# Side-chain swaps in a nanobody against a DUF3969 protein

The target, a DUF3969 domain-containing protein from Bacillaceae: MDQLLLNATSKEELEKILLLNVVGLIEGINENSITIEEAEKVLFSPYIMKLVDSMGISKEVLEVIHLGTELEDVESLIPEKLPESLIEIKEKSINLLEKRKEHKFQDKVIKKY

The starting binder, a 117-residue nanobody: QWQLVESGGGLVQAGGSLRLSCTASGFILSEFASGWYRQTAGNEREWVAFIMRSGSLYYADSVKGRFTISRDNAKNTVYLQMNSLKPEDTAVYYCAAGSSHLGRESWGQGTPVTVSS

This is the structural model for those sequences.
């Protein structure tokens, strides 16, 4: 099977791609369409944090991913706060996207690998 | 061995304050979510306050605005500052640390807090 690549040509494009994925994952979890464990395989893991940090993304974008990696502990230890955590991550991510509103994607993001 | 040792409990009059301490040995506390549960007579343990690896803070509604959780990483210690204490805060307070990712939990032995009217 062919593979698809999400292609970013700048730090700002990478940050927008990451933030859009955060919002999508949060809504998937909120609607019980994916599990927190699945979201960890997609984005919310220490592996991803290390990878994107090495690419020089802003601390504030890294922070929302870090909050995503904590969702499993929130669910396990203080489950009544899970809805608040999901809302916080989404609102922070939307705010960060709004700050990047004027930076447009230059070309198609999805490419054949 | 992983250990959590609580201290600072006691008897206090309503409106008073206490500071609980919980020191970890055998592991680095800041690598885990950590905080406090309490158990009143005849009830299940309930969480009170937690500090996450990121530093995010969570409080139960019943203690919000009166209790403050903090962590001193150099001392491997988590604190619970309890102000404006009420008789309904009377409980045994347990320190806990855990990681769902590692499948591990550690609990202290508990420190009794009694708030008199």
């Amino acid at each position: 099977m062919d593979q698809l690549l999400l292609n970013a040509t700048s730090k700002e494009e990478l940050e927008k791609i990451l933030l859009l994925n955060v919002v999508g994952l949060i809504e998937g979890i909120n609607e019980n369409s994916i599990t927190i464990e699945e979201a960890e395989k997609v984005l919310f893991s220490p592996y991803i944090m290390k990878l994107v940090d090495s690419m020089g993304i802003s601390k504030e974008v890294l922070e929302v991913i870090h909050l995503g990696t904590e969702l499993e502990d929130v669910e396990s230890l203080i489950p009544e706060k899970l809805p608040e955590s999901l809302i916080e991550i989404k609102e922070k991510s939307i705010n960060l996207l709004e700050k990047r509103k004027e930076h447009k994607f230059q070309d198609k993001v999805i490419k054949k690998y | 061995q992983w250990q959590l040792v609580e201290s600072g409990g006691g008897l206090v009059q309503a409106g008073g304050s206490l500071r609980l301490s919980c020191t970890a040995s055998g592991f680095i506390l800041s690598e885990f979510a950590s905080g406090w549960y309490r158990q009143t007579a005849g009830n299940e343990r309930e969480w009170v306050a937690f500090i996450m690896r990121s530093g995010s803070l969570y409080y139960a509604d019943s203690v919000k605005g009166r209790f403050t959780i903090s962590r001193d990483n150099a001392k491997n210690t988590v604190y619970l500052q309890m102000n404006s204490l009420k008789p309904e805060d009377t409980a045994v307070y347990y320190c806990a640390a855990g990681s769902s990712h590692l499948g591990r939990e550690s609990w202290g032995q508990g420190t009794p807090v009694t708030v008199s009217s």

The site was mostly helical. It combined the target's acidic Glu70, Glu72 and Asp73 with its hydrophobic Val74, Leu77 and Ile78, along with Pro46, His66 and Lys81. The nanobody engaged it through its CDR2 and CDR3 loops and nearby framework.

Nothing here was measured: every structure and every effect on binding was predicted. Residues are numbered sequentially along each chain, not by an antibody scheme. Each variant was made from the parent sequence, meaning the best design up to that point.

## p.Ser100Lys

With p.Ser100Lys applied to CDR3, predicted binding stayed flat. Serine had hydrogen-bonded to target Asp73 and the Glu72 backbone, whereas lysine rested against target Ser76. New packing elsewhere, including binder Ala33 on target Asp73, may have offset the lost bonds. The swap was not kept.

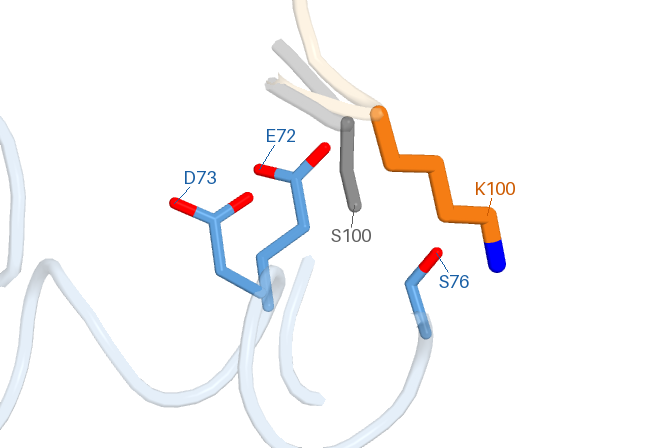
The p.Ser100Lys swap, with the old side chain gray, the new one orange, and target Glu72, Asp73 and Ser76 blue. Each close-up shows one of several predicted models, with close polar atoms joined by dashes; only those that persist from model to model count as bonds in the text.

## p.Arg53Tyr and p.Ser100Asn

The predicted change in binding for p.Arg53Tyr with p.Ser100Asn was a decrease. In CDR2, tyrosine hydrogen-bonded to target Thr69 but lacked arginine's salt bridge to Asp73. Asparagine bonded to target Glu72 and also let go of Asp73. Loosening both holds on that aspartate may have mattered, and the pair was dropped.

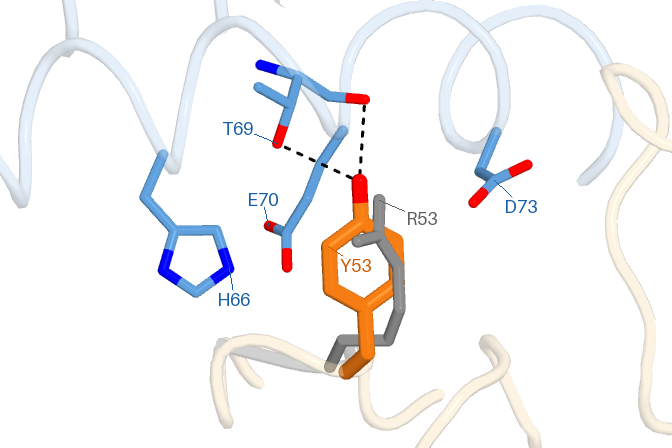
The p.Arg53Tyr swap beside target His66, Thr69, Glu70 and Asp73.

## p.Ser54Met

Following p.Ser54Met in CDR2, modelled binding was essentially unaltered. Methionine stayed against target His66 but lost serine's hydrogen bonds to Glu70. Binder Arg53 gained a salt bridge to target Glu72, possibly in compensation. The parent sequence stood.

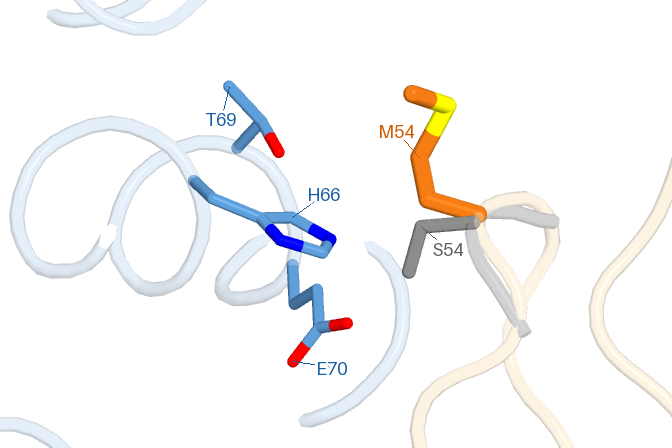
The p.Ser54Met swap near target His66, Thr69 and Glu70, with the old binder laid onto the new pose.

## p.Met52His and p.His101Asn

What p.Met52His with p.His101Asn produced was much weaker predicted binding. Met52 in CDR2 had lain against target Glu70, Asp73 and Val74, while His101 in CDR3 only grazed the surface. The variant could not be placed reliably on the target, so no new contacts were available to explain the drop. It was discarded.

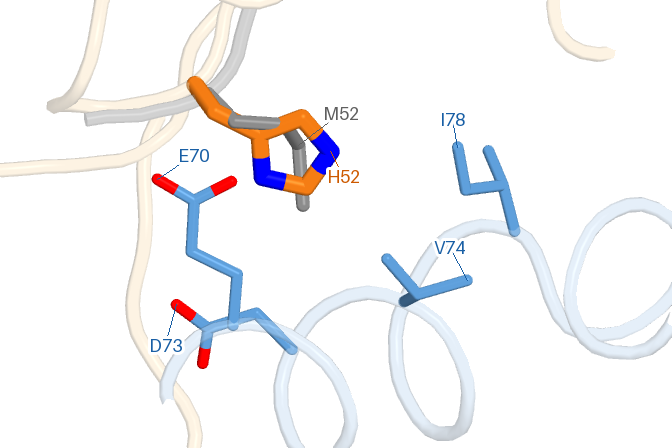
The p.Met52His swap with target Glu70, Asp73, Val74 and Ile78.

## p.Phe50Val and p.Ser99Glu

Computed affinity after p.Phe50Val and p.Ser99Glu stood level with that of the parent sequence, which was retained. In CDR2, the smaller valine kept target Leu77 but no longer reached Ile78. In CDR3, glutamate brought a like charge near target Glu72. Both looked unfavorable, but added packing by binder Ala33 and Met52 may have cushioned them.

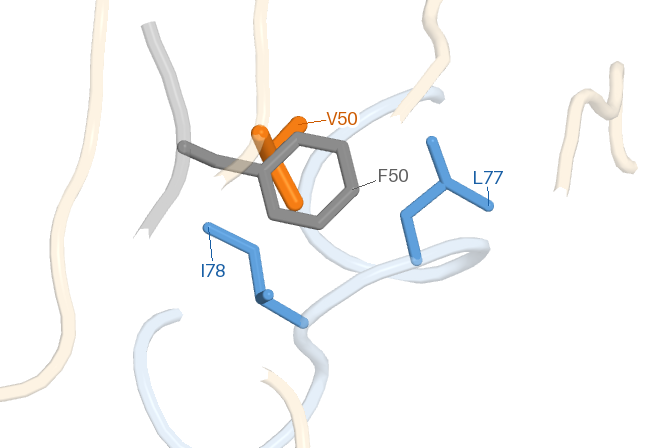
The p.Phe50Val swap beside target Leu77 and Ile78.

## p.Met52Ile and p.Ser54Arg

All told, the variant with p.Met52Ile and p.Ser54Arg was predicted to bind no differently. Isoleucine held target Glu70 and Asp73 but lost Val74, and arginine met target Pro46 in place of His66 and Glu70. The pose shifted, giving binder Arg53 a salt bridge to target Glu72 that perhaps balanced the losses. Neither swap was kept.

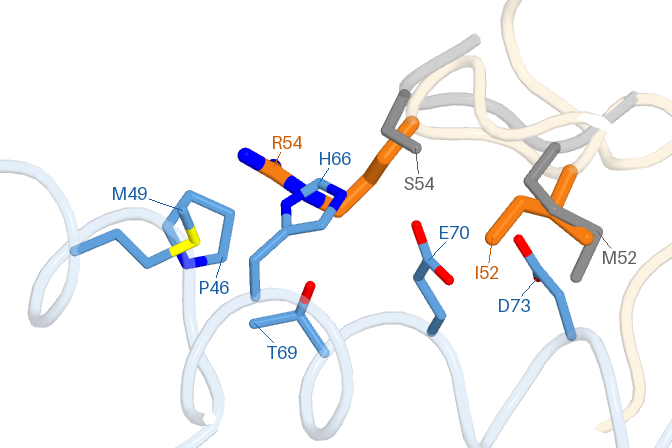
The p.Ser54Arg and p.Met52Ile swaps near target Pro46, His66, Glu70 and Asp73, with the old binder laid onto the new pose.

## p.Arg53Met and p.His101Leu

When p.Arg53Met and p.His101Leu were applied, predicted binding went down. Methionine preserved the backbone hydrogen bond to target Glu70 but lost the links to Thr69 and Asp73. Leucine, like histidine before it, only brushed the target. Two nonpolar replacements may have suited this acidic surface poorly, and both were dropped.

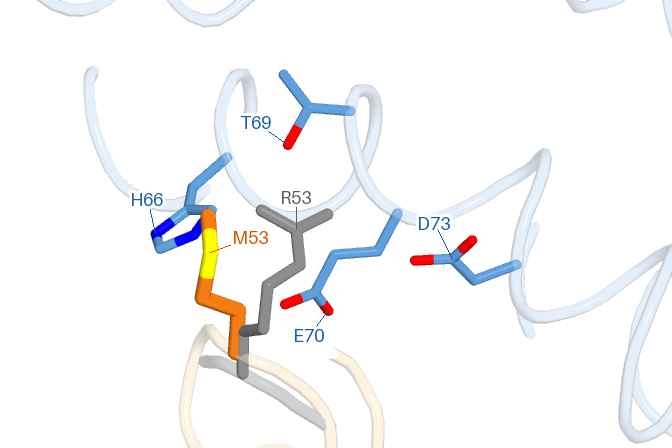
The p.Arg53Met swap with target His66, Thr69, Glu70 and Asp73.

## p.Met52Lys and p.Arg53Asn

For p.Met52Lys with p.Arg53Asn, the computed change in binding was a large decrease. No dependable model of the complex emerged, and the variant was set aside. Placing a charge where methionine had touched hydrophobic target Val74 was a plausible cost, though it could not be separated from the loss of arginine.

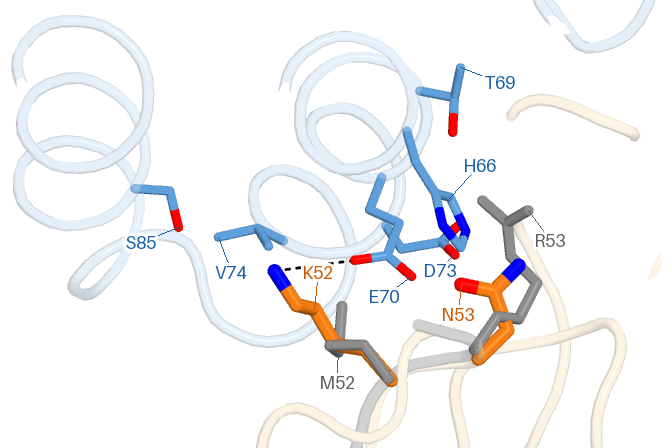
The p.Met52Lys and p.Arg53Asn swaps near target Thr69, Glu70, Asp73 and Val74.

## p.Ser99Pro

Following p.Ser99Pro, expected binding was about the same. Serine had scarcely reached target Asp73, whereas the proline ring lay against Asp73, Ser76 and Leu77. Losses elsewhere, including the salt bridge from binder Asp61 to target Lys81, may have cancelled that gain. Serine stayed.

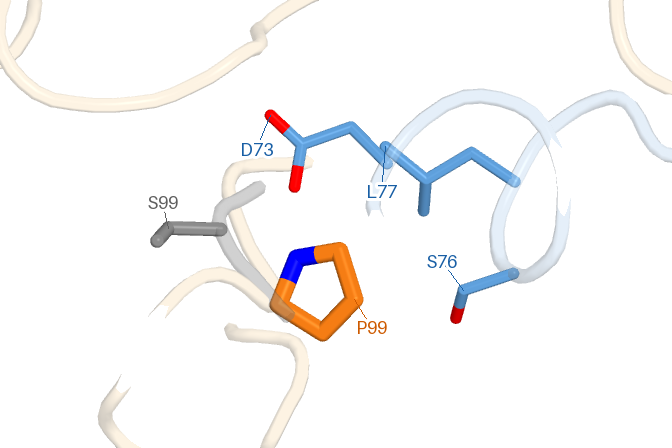
The p.Ser99Pro swap beside target Asp73, Ser76 and Leu77.

## p.Met52His and p.Ser100Lys

Together, p.Met52His and p.Ser100Lys produced weaker modelled binding. Histidine gained a hydrogen bond to target Asp73 but lost Val74, and lysine formed a salt bridge with target Glu75. Because p.Ser100Lys alone had been neutral, histidine was the likelier cause, suggesting that position 52 preferred hydrophobic packing. The pair was dropped.

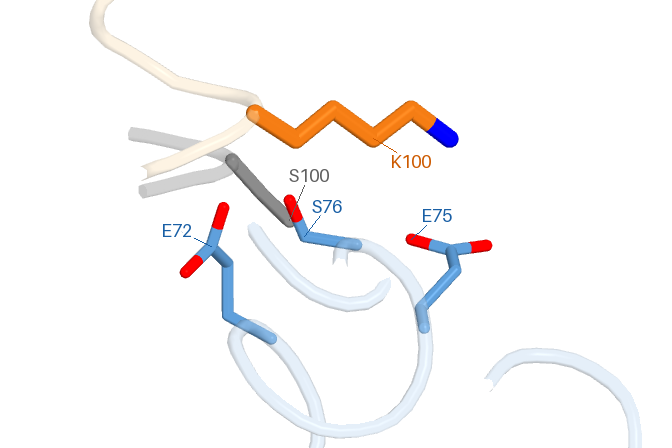
The p.Ser100Lys swap near target Glu72, Glu75 and Ser76, with the old binder laid onto the new pose.

## p.Arg53Ile and p.Tyr59Trp

Predicted affinity after p.Arg53Ile and p.Tyr59Trp, both in CDR2, stood level with that of the parent sequence. Isoleucine kept only the backbone bond to target Glu70, and position 59 lost its backbone bond to target Lys81. Binder His101 settled against target Glu40 and Pro46, perhaps making up the difference. Neither swap went forward.

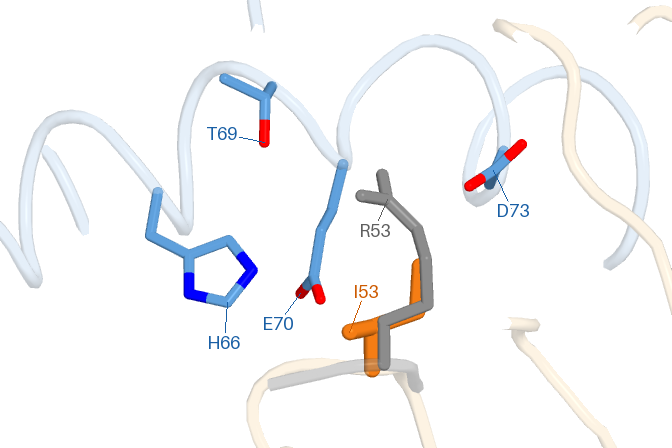
The p.Arg53Ile swap with target His66, Thr69, Glu70 and Asp73.

## p.Arg53Ser

Overall, the p.Arg53Ser variant was computed to bind no differently and was not adopted. Serine gave up the salt bridge to target Asp73 and hydrogen-bonded to His66 and Glu70. This lone swap suggested that position 53 did not require a positive charge, even facing acidic residues.

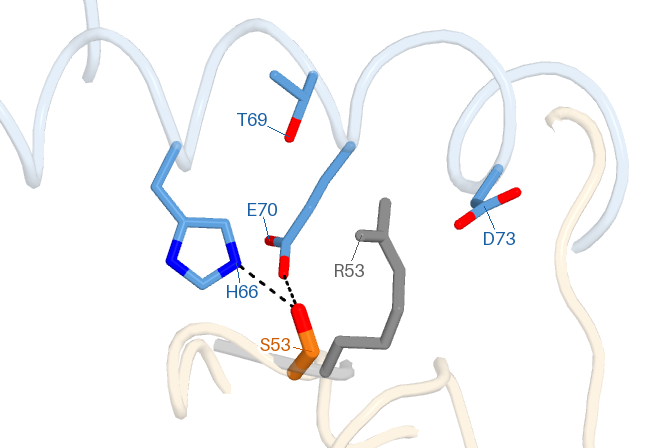
The p.Arg53Ser swap beside target His66, Thr69, Glu70 and Asp73.

## p.Tyr58Phe

With p.Tyr58Phe applied to CDR2, predicted binding went up. Removing the hydroxyl ended a hydrogen bond to target Ser85, while the ring stayed against Val74, Ile78 and Lys81. Binder His101 also met target Glu40. A hydroxyl must shed water to enter an interface, and this one's bond may not have repaid that cost. Phe58 joined the parent sequence.

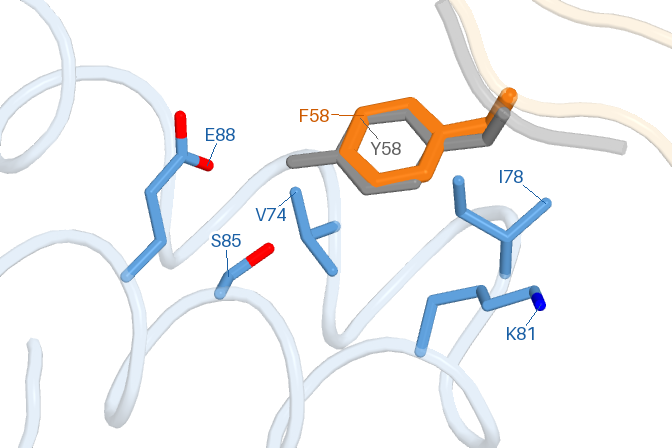
The p.Tyr58Phe swap among target Val74, Ile78, Lys81 and Ser85.

## p.Gly98Asn and p.Ser100Thr

For p.Gly98Asn with p.Ser100Thr in CDR3, the predicted change in binding was negligible. Threonine, which also carries a hydroxyl, reproduced serine's contacts with target Glu72 and Asp73. Asparagine reached target Leu77, but binder Tyr37 lost its hydrogen bond to that residue's backbone. The parent sequence was unchanged.

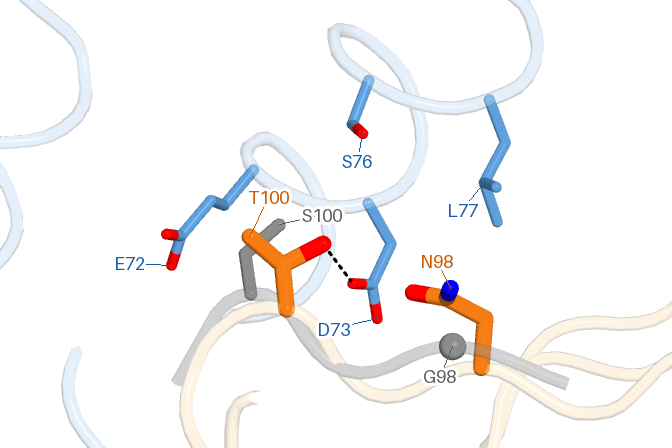
The p.Ser100Thr and p.Gly98Asn swaps with target Glu72, Asp73, Ser76 and Leu77.

## p.Met52Phe and p.Arg53Pro

Following p.Met52Phe and p.Arg53Pro, modelled binding was enhanced. Phenylalanine covered target Glu70, Asp73 and Val74 as methionine had, and extended to Ile78. Proline gave up arginine's hydrogen bonds and salt bridge, while binder His101 gained a bond to target Glu72. Broader packing plausibly outweighed the polar losses, although neither swap was tested alone. Both were carried forward.

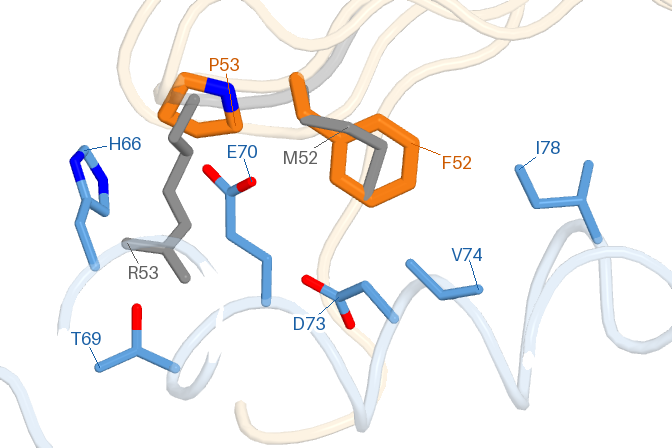
The p.Met52Phe and p.Arg53Pro swaps near target Thr69, Glu70, Asp73, Val74 and Ile78.

## p.Ser54Lys and p.Ser56Thr

What p.Ser54Lys and p.Ser56Thr produced in CDR2 was far weaker predicted binding. Lysine reached target Glu63 but lost the side-chain hydrogen bond to Glu70, and threonine only skimmed target Leu67. Binder His101 also lost its bond to target Glu72. Earlier variants had replaced Ser54 without penalty, so these contacts did not explain the size of the fall. The pair was discarded.

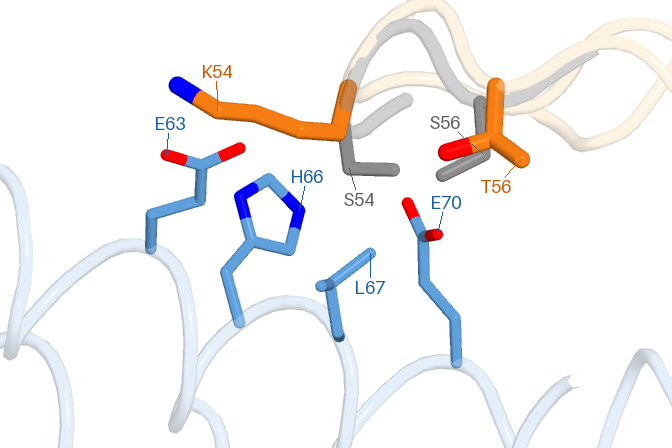
The p.Ser54Lys and p.Ser56Thr swaps beside target Glu63, His66, Leu67 and Glu70.

## p.Phe52Leu

Computed affinity after p.Phe52Leu stood below that of the parent sequence. Leucine retained target Glu70 but fell short of Asp73, Val74 and Ile78. This isolated swap suggested that, in this parent sequence, the breadth of the aromatic ring mattered beyond hydrophobicity alone. Phe52 stayed.

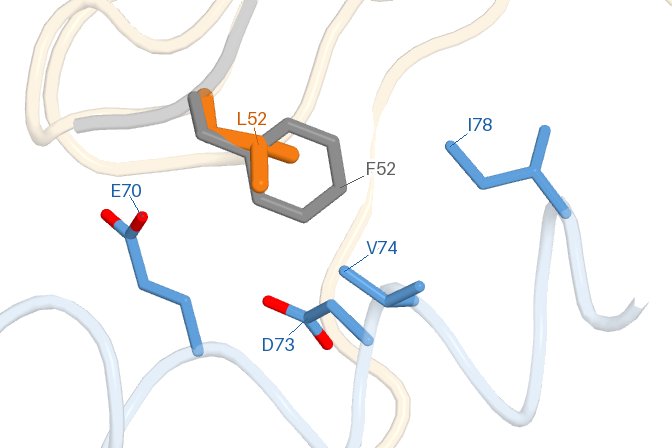
The p.Phe52Leu swap with target Glu70, Asp73, Val74 and Ile78.

## p.Gly98Tyr and p.His101Arg

All told, the variant with p.Gly98Tyr and p.His101Arg was predicted to bind more strongly. Where glycine had offered almost nothing, tyrosine lay across target Asp73, Ser76 and Leu77. Arginine rested on target Pro46 and gave up histidine's hydrogen bond to Glu72, which bonded to binder Ser100 instead. Binder Tyr37 lost its bond to the target Leu77 backbone. The added packing probably helped, though credit could not be divided. Both swaps were kept.

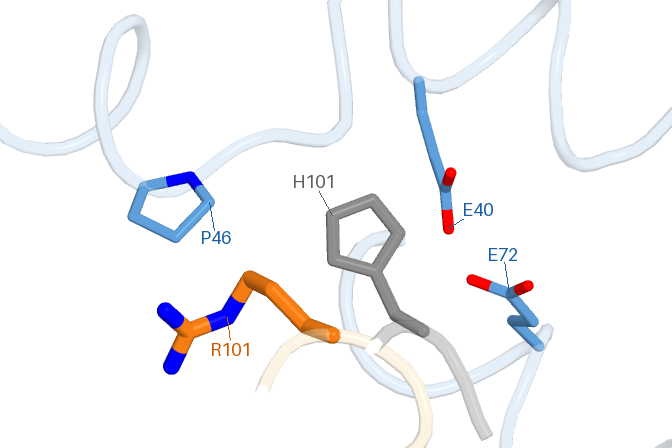
The p.His101Arg swap near target Glu40, Pro46 and Glu72.

## p.Phe50Ile and p.Pro53Leu

When p.Phe50Ile and p.Pro53Leu were applied, expected binding went down. Leucine made a backbone hydrogen bond to target Glu70, but isoleucine lost target Ile78 and binder Phe58 slipped off target Val74. Thinner hydrophobic cover may have been responsible, although valine at position 50 had been tolerated in an earlier pairing. Neither swap was kept.

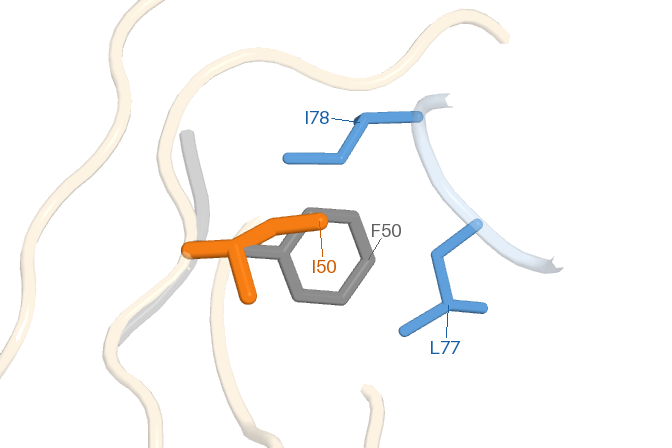
The p.Phe50Ile swap beside target Leu77 and Ile78.

## The resulting design and what the target wants

The highest-ranked sequence: QWQLVESGGGLVQAGGSLRLSCTASGFILSEFASGWYRQTAGNEREWVAFIFPSGSLFYADSVKGRFTISRDNAKNTVYLQMNSLKPEDTAVYYCAAYSSRLGRESWGQGTPVTVSS

It carried p.Met52Phe, p.Arg53Pro, p.Tyr58Phe, p.Gly98Tyr and p.His101Arg. Its interface was modelled with confidence, and its predicted binding was far better than that of the starting nanobody.

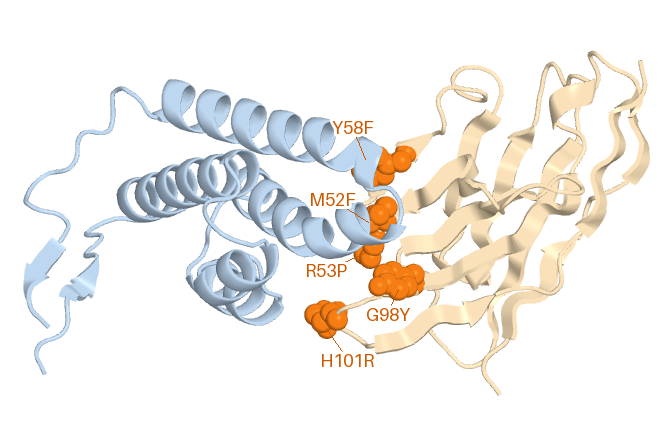
The whole final complex, with the target pale blue, the binder pale orange and the side chains that differ from the start as orange spheres.

The predictions favored aromatic cover over target Val74, Leu77 and Ile78, supplied by binder Trp47, Phe50, Phe52, Phe58 and Tyr98. The cleanest evidence came from single swaps, in which phenylalanine outranked leucine at position 52 and tyrosine at position 58. Binder Pro53, Tyr98 and Arg101 were supported only as members of pairs.

Around that core, the favored design kept small hydroxyl side chains facing the acids, with binder Ser54 on target Glu70 and binder Ser100 on target Glu72 and Asp73, although each tolerated some replacements. Binder Asp61 paired with target Lys81, and binder position 53 needed no salt bridge.

The predictions argued against polar or charged residues at binder position 52, and against combining Lys54 with Thr56 or Ile50 with Leu53. Adding positive charge was no dependable route to improvement on this acidic site. They favored covering its hydrophobic residues broadly, even at the cost of a hydrogen bond.